Scientist: The target is bacterial 6,7-dimethyl-8-ribityllumazine synthase: MSLLPTRISILAAEFNKSIIDTMISEAQKTAREAGITDIRVIKVAGCYEIPLIAELELSQSDTGIVVALGYIERGETLHGEVMGNVVHQALVQLQLKHRKPVGIGIIGPGATEEQAQARKVDYAQAAVRASLKNWSLLQGSQKKS

The starting minibinder is: SEEFDFDAVRELFSPDDSFALSMGLLAAAKYAIEFADENGLSDEEFREIMDTVYSEHAEAEAN

Predicted complex (target, then binder):
């Protein structure tokens, strides 16, 4: 059993390209520094689109980890909060369904652009690092069967 | 555009597994958001719709 997944697939919701492009770059860098050489980047229109594409990626045997990147900005309505909640629920269910980590680097809901600029690097790095830690924990559990 | 179609939402919650239920909830939320935008609903009106959507989802999840 490998201590590292074969592939990490980075799914990035293309809202606020400046923030998201930085998050993609930092996630790629963090994965490479951990020794991952097969890194896929898939851009989607928004956070609503992440769970379907994550399901397709996790269904591939070579994909060990999905990292979800996005930014749900602070708005005038409750719509962002609802979208954030339902997207996160779907991503949790995907982890349970596939027994594979989904690293969540989605800023917000409720974050201003200034807050997102301050958090973009840390969120991207943490999503990758947490998913790799979870991968290792899952491999330890599977080895004992 | 007249009234929110809760019957359509219920049809989204007749799936085979927990992920399919989560995708149904995600679709229902998008439908509710689009309806609220189209009809200029207040946050309270939107919250009332979502309370019903969440209740329907919870009922489907329990079965």
């Amino acid at each position: 059993m490998s201590l590292l997944p074969t592939r990490i697939s980075i799914l990035a919701a293309e809202f606020n390209k400046s923030i998201i492009d930085t998050m993609i770059s930092e996630a790629q860098k963090t994965a490479r520094e951990a020794g991952i050489t097969d890194i896929r980047v898939i851009k989607v229109a928004g956070c609503y689109e992440i769970p379907l594409i994550a399901e397709l990626e996790l269904s591939q045997s070579d994909t060990g980890i999905v990292v979800a990147l996005g930014y749900i900005e602070r708005g005038e309505t409750l719509h962002g909060e609802v979208m954030g909640n339902v997207v996160h629920q779907a991503l949790v269910q995907l982890q349970l369904k596939h027994r594979k980590p989904v690293g969540i680097g989605i800023i917000g809901p409720g974050a201003t652009e200034e807050q997102a600029q301050a958090r973009k690097v840390d969120y991207a790095q943490a999503a990758v690092r947490a998913s790799l830690k979870n991968w290792s924990l899952l491999q330890g559990s599977q080895k004992k069967s | 555009s007249e009234e929110f179609d809760f019957d359509a939402v219920r049809e989204l919650f007749s799936p085979d597994d927990s992920f399919a239920l989560s995708m149904g909830l995600l679709a229902a939320a998008k439908y509710a958001i689009e309806f609220a935008d189209e009809n200029g609903l207040s946050d309270e009106e939107f919250r009332e719709i979502m309370d019903t959507v969440y209740s329907e989802h919870a009922e489907a999840e329990a079965n």

All structures and binding outcomes here are computed predictions, not measurements.

The first candidate changes binder alanine 29 to tyrosine, in helix 2, where the alanine rests on the target's Val86. Does it bind more tightly?

Colleague: No, predicted binding is far weaker, and no reliable pose emerges. The helix probably lies too close to the target here to admit an aromatic ring. The starting design remains our template.

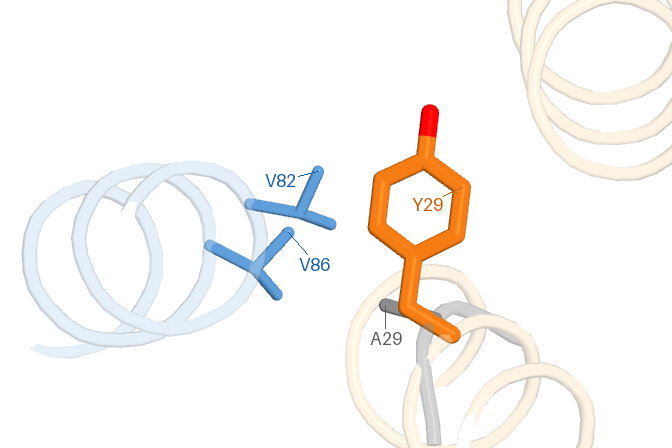
Alanine 29 to tyrosine, with the old side chain gray, the new one orange, and target Val82 and Val86 blue. Throughout, dashed lines are the polar contacts of just the one model drawn; the description keeps to bonds found in a majority of the models.

Scientist: In helix 2, Leu25 also lies against target Val86, while Asp37 grazes target His79. Would you expect leucine 25 to isoleucine plus aspartate 37 to tyrosine to destabilise the complex?

Colleague: Yes, the complex is likely much less stable, and its arrangement becomes uncertain. Isoleucine's branch near the backbone may suit the helix poorly, or tyrosine may crowd the interface, but their effects can't be separated.

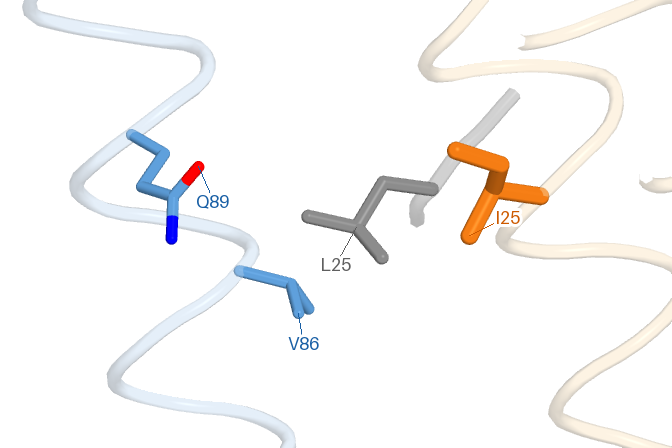
Leucine 25 to isoleucine, overlaid on the earlier pose beside target Val86 and Gln89.

Scientist: Asp43, in binder helix 3, touches target Thr77 and Leu78 and hydrogen-bonds to the latter's backbone. Does aspartate 43 to leucine do anything to binding?

Colleague: Yes, it sharply weakens predicted binding, leaving no trustworthy pose. Leucine's side chain cannot form that hydrogen bond, which probably anchors the binder where a target loop enters a helix.

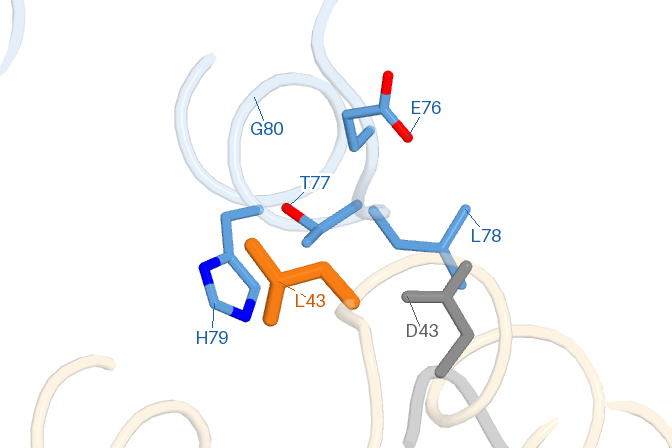
Aspartate 43 to leucine, overlaid on the earlier pose near target Thr77, Leu78 and His79.

Scientist: A turn further along, Phe46 sits against the target's Leu78, His79 and Val82. Does phenylalanine 46 to leucine give tighter binding than the template?

Colleague: Yes, it is predicted to bind more tightly, and it becomes the template. Leu46 keeps only Leu78, and binder Met23 eases off target Leu52. However, binder Ile33 now reaches target Val82, and binder Arg47 forms a salt bridge with target Glu81. A smaller hydrophobic side chain may let these neighbours settle closer.

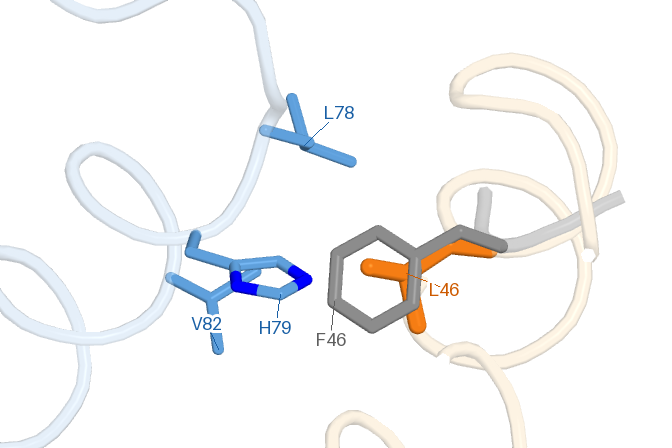
Phenylalanine 46 to leucine, with target Leu78, His79 and Val82.

Scientist: Ser22, in helix 2, starts out against target Ala90 and Gln93. Would serine 22 to methionine destabilise the complex?

Colleague: Yes, the predictions suggest a large loss of stability. Met22 contacts only Ala90, although binder Leu26 picks up target Val87. The long side chain may be a poor fit where the helices approach closely.

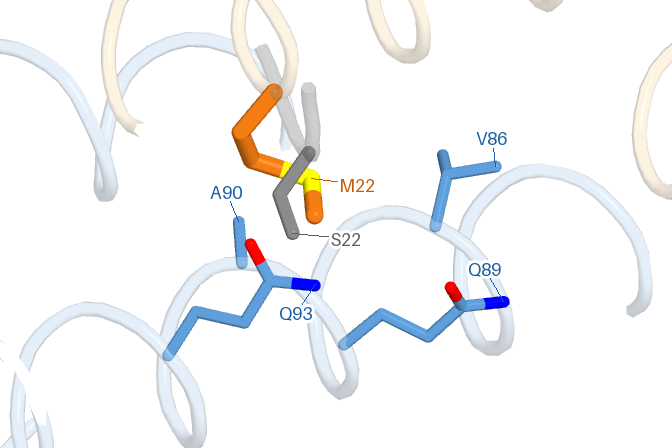
Serine 22 to methionine, facing target Gln89, Ala90 and Gln93.

Scientist: On the same helix, Ile33 touches target His79 and Val82. Does isoleucine 33 to leucine affect binding at all?

Colleague: Not really, it's about neutral in the predictions. Leu33 keeps both partners and adds target Tyr48, so either hydrophobic shape seems to fit, and an added contact need not bring a gain. The template keeps isoleucine.

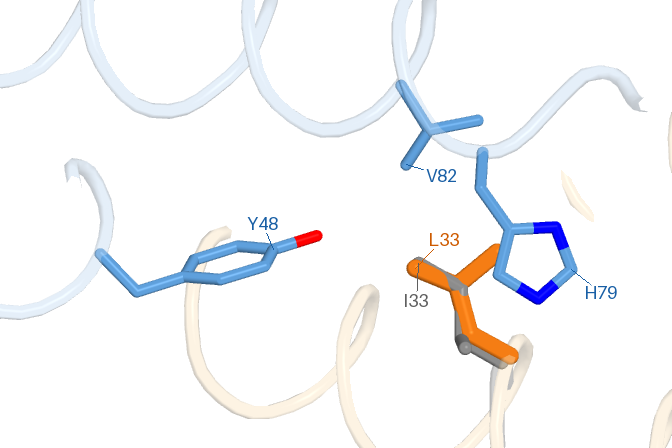
Isoleucine 33 to leucine, among target Tyr48, His79 and Val82.

Scientist: The next candidate combines aspartate 43 to tryptophan with histidine 57 to phenylalanine, both in helix 3. Asp43 holds the backbone of target Leu78, and His57 brushes target Gln89. Is binding tighter?

Colleague: No, it is expected to be much weaker, and the binder can't be placed with confidence. Losing the aspartate's hydrogen bond is a plausible cause, as with leucine there, but Phe57 could contribute.

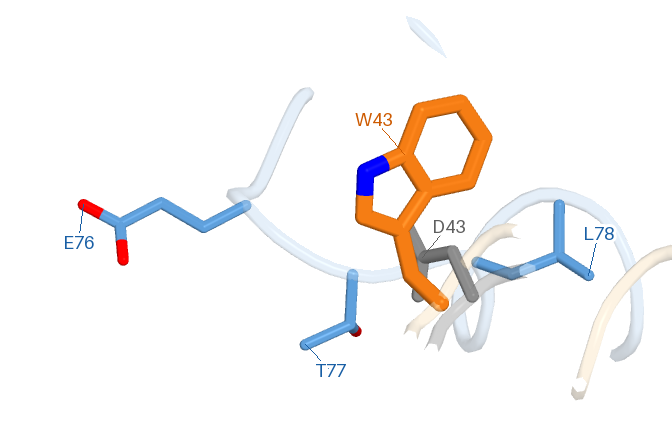
Aspartate 43 to tryptophan, overlaid on the earlier pose by target Glu76, Thr77 and Leu78.

Scientist: Binder Leu46 leans on target Leu78. Would you expect leucine 46 to arginine to destabilise the complex?

Colleague: Yes, severe destabilisation is predicted. There is no dependable pose to inspect, but putting a long, charged side chain against a hydrophobic patch is probably costly.

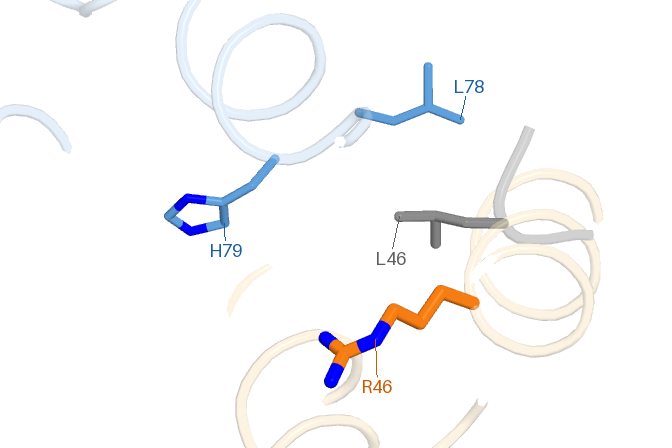
Leucine 46 to arginine, near target Leu78 and His79.

Scientist: Tyr54, in helix 3, hydrogen-bonds to target Asn85. Does tyrosine 54 to threonine make any difference?

Colleague: Yes, computed binding is far weaker. Thr54 makes no lasting contact with the target, presumably because its hydroxyl sits too near the binder's backbone to span the gap.

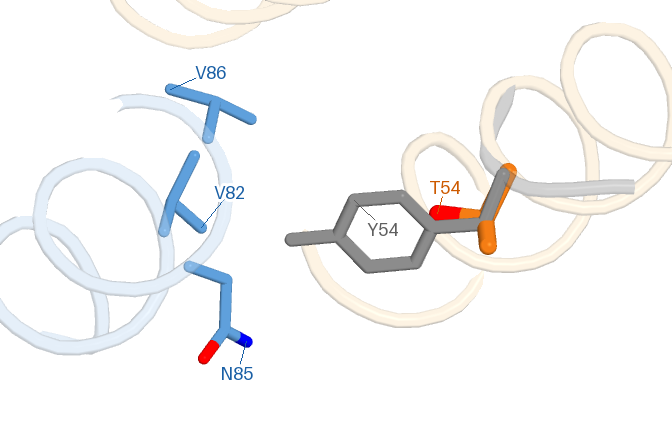
Tyrosine 54 to threonine, opposite target Val82, Asn85 and Val86.

Scientist: Phe19, early in helix 2, nestles against target Glu55, Gln93, Leu94 and Lys97. Does phenylalanine 19 to methionine tighten binding?

Colleague: No, modelled binding falls steeply. Met19 retains Leu94 and Lys97 but loses Glu55 and Gln93. A thin, flexible chain apparently can't cover the surface that a flat ring does.

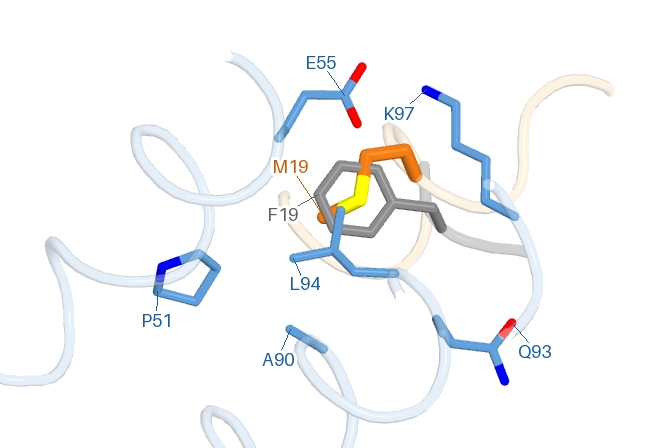
Phenylalanine 19 to methionine, with target Glu55, Gln93, Leu94 and Lys97.

Scientist: Starting from the same ring and its contacts, would phenylalanine 19 to leucine destabilise the complex?

Colleague: Yes, it is likely far less stable. Leu19 keeps target Gln93, Leu94 and Lys97 but misses Glu55. Binder Met23 gains target Pro51, and binder Lys30 forms a salt bridge with target Glu49, without making up the loss. Both replacements suggest that hydrophobicity alone is insufficient here.

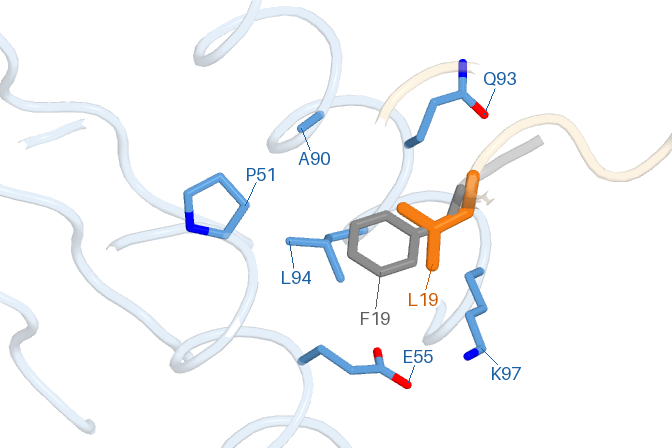
Phenylalanine 19 to leucine, with target Pro51, Glu55, Gln93, Leu94 and Lys97.

Scientist: Back at binder Ser22, next to target Ala90 and Gln93, does serine 22 to aspartate do anything?

Colleague: Yes, it weakens predicted binding, though less than methionine does. Asp22 touches the same residues, so the contacts don't explain the drop. Partly burying a charge in a tight space may be the cost.

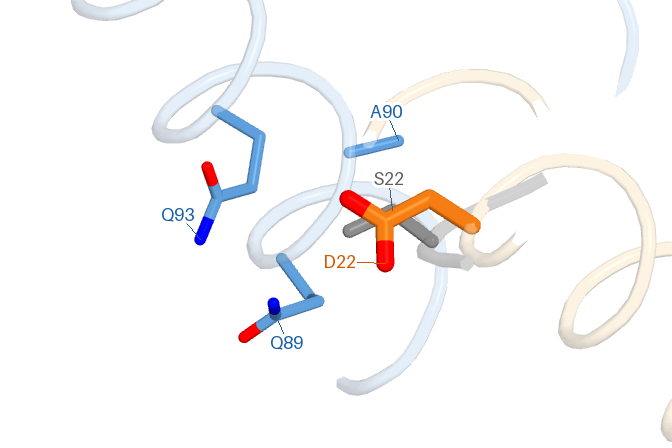
Serine 22 to aspartate, beside target Gln89, Ala90 and Gln93.

Scientist: Ser18, in helix 2, only skims target Gln93. Does the serine 18 to asparagine candidate bind more tightly than the template?

Colleague: Yes, predicted binding improves, and Asn18 joins Leu46 in the template. It still only skims Gln93, so the contacts offer no clear reason. The longer amide might suit this polar edge.

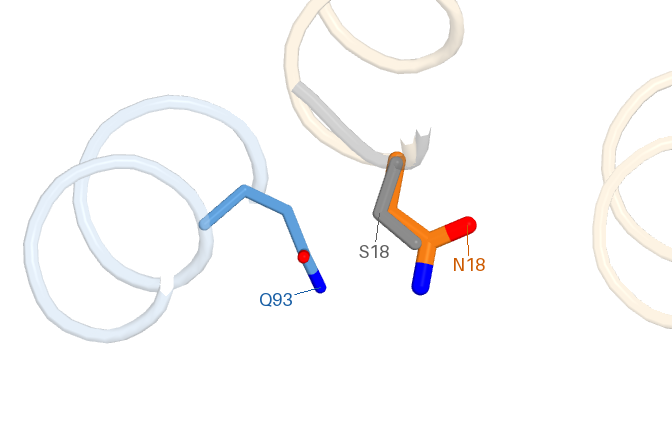
Serine 18 to asparagine, near target Gln93.

Scientist: Neither Pro15, in a binder loop, nor Ala36, in helix 2, touches the target consistently. Would proline 15 to serine with alanine 36 to serine destabilise the complex?

Colleague: No, the complex is likely stabilised, and both mutations carry forward. Ser15 has no steady partner, while Ser36 lightly meets target His79. Elsewhere, binder Ser22 and His57 settle against target Gln93 and Gln89 respectively, and binder Glu61 hydrogen-bonds to that Gln93. The binder may sit a little differently, but neither mutation can be credited alone.

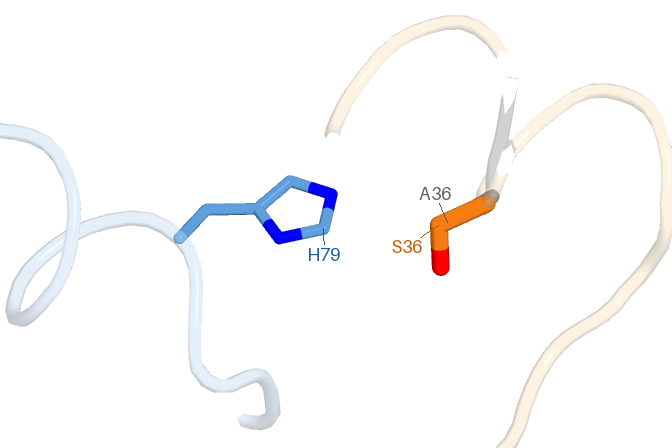
Alanine 36 to serine, beside target His79.

Scientist: Binder Tyr54 now lies against target Asn85 as well as hydrogen-bonding to it. Does tyrosine 54 to histidine change binding?

Colleague: Yes, it is predicted to weaken it. His54 only grazes target Asn85 and Val86, and the contacts just gained by binder Ser22 and His57 disappear. Like threonine, histidine probably lacks the reach for the hydrogen bond.

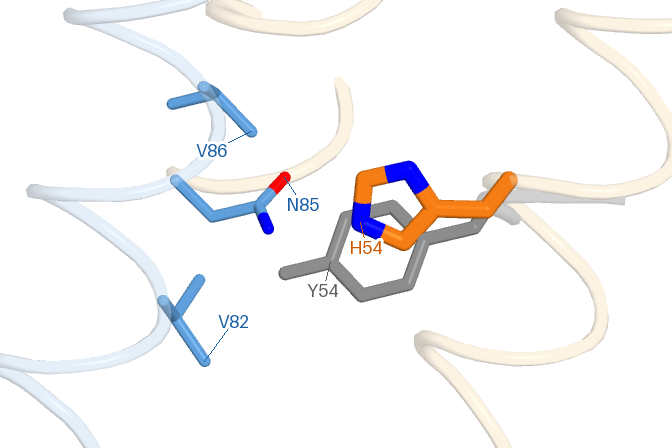
Tyrosine 54 to histidine, facing target Val82, Asn85 and Val86.

Scientist: Leu26, midway along helix 2, contacts target Tyr48, Pro51 and Val86, while Asp43 holds target Thr77 and Leu78. Does leucine 26 to phenylalanine plus aspartate 43 to asparagine give tighter binding?

Colleague: No, computed binding is much weaker. Phe26 adds target Val87. Asn43 touches Thr77 and hydrogen-bonds to the target backbone at Glu76 and Leu78, but stops packing against Leu78. Binder Phe19 loses a contact with target Pro51, and binder His57 leaves target Gln89. The ring may wedge the surfaces apart, or the aspartate's charge may matter; this pair can't tell us which.

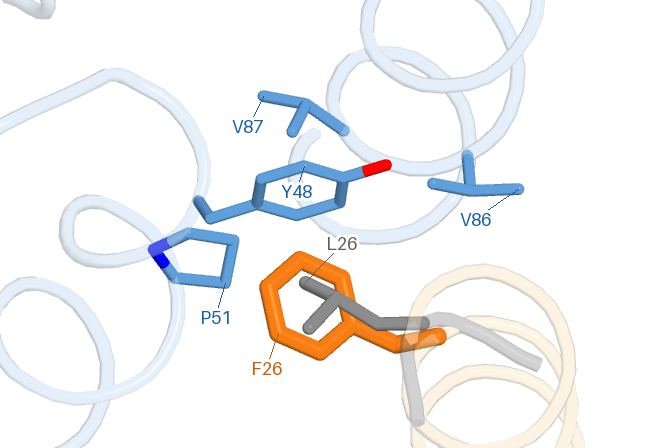
Leucine 26 to phenylalanine, among target Tyr48, Pro51, Val86 and Val87.

Scientist: A turn before Leu26 and its hydrophobic patch, binder Met23 just reaches target Pro51 and Leu52. Would methionine 23 to valine with leucine 26 to proline destabilise the complex?

Colleague: Yes, a large destabilisation is expected. Val23 rests on Leu52, and Pro26 keeps target Pro51 and Val86 but loses Tyr48. Binder Ala29 gains that tyrosine and binder Tyr54 gains Val86, yet Phe19 lets go of target Pro51, Leu94 and Lys97. Proline may distort helix 2 and displace the ring, though valine could share the blame.

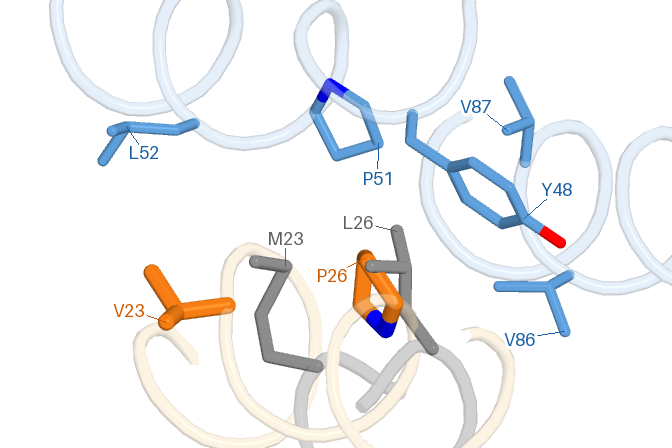
Leucine 26 to proline and methionine 23 to valine, with target Tyr48, Pro51, Leu52 and Val86.

Scientist: Where binder Leu46 meets target Leu78, does leucine 46 to valine do anything to binding?

Colleague: Yes, it greatly weakens predicted binding. Val46 loses Leu78 and merely brushes target His79. Binder Asp43 loses its hydrogen bond to the target backbone, while Phe19 and Tyr54 no longer press against target Pro51 and Asn85 respectively. Valine is probably too short to support helix 3 here, so leucine stays.

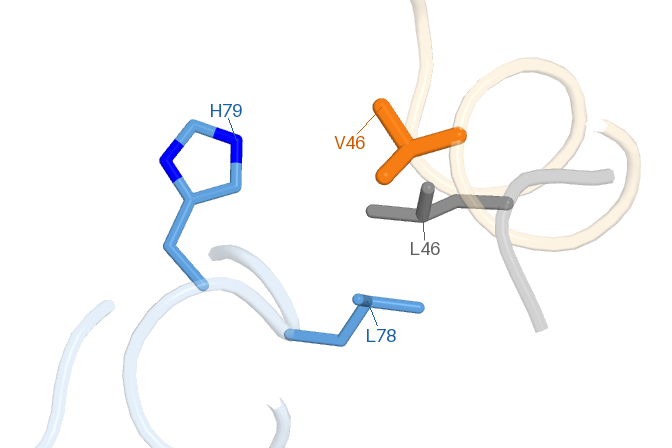
Leucine 46 to valine, near target Leu78 and His79.

Scientist: Which design comes out best overall?

Colleague: The one combining proline 15 to serine, serine 18 to asparagine, alanine 36 to serine and phenylalanine 46 to leucine. It has a confidently modelled interface and is predicted to bind far better than the start: SEEFDFDAVRELFSSDDNFALSMGLLAAAKYAIEFSDENGLSDEELREIMDTVYSEHAEAEAN

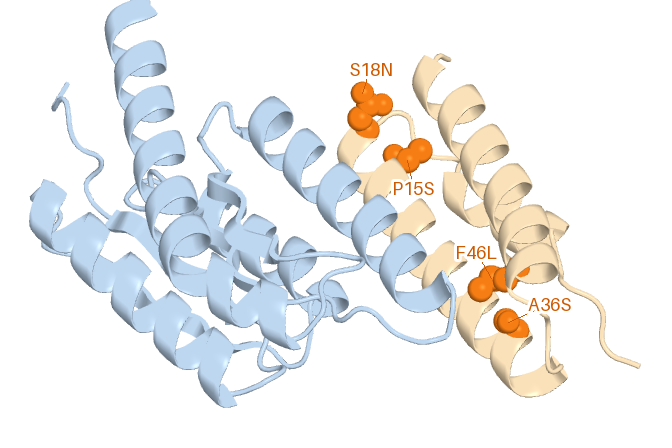
The whole final complex, with the target pale blue, the binder pale orange and the mutated side chains as orange spheres.

Scientist: So what does this target want from a binder?

Colleague: On helix 2, the predictions favour phenylalanine at 19, spread across target Pro51, Glu55, Gln93, Leu94 and Lys97, with small residues at 22 and 29. Isoleucine or leucine suits 33. Leu25 and Leu26 cover target Val86, though the case for keeping them rests on paired mutations.

On helix 3, they favour aspartate at 43 for the backbone of target Leu78, leucine at 46 against that same residue, and tyrosine at 54 to reach target Asn85. Polar links complete the interface, from binder Arg47 to target Glu81 and from binder Glu61 to target Gln89 and Gln93. At the binder's margins, Asn18 and the Ser15 and Ser36 pair are preferred.

The predictions argue against bulk at 22 or 29, aspartate at 22, greasy residues at 43, arginine or valine at 46, smaller side chains at 19 or 54, and probably proline within helix 2.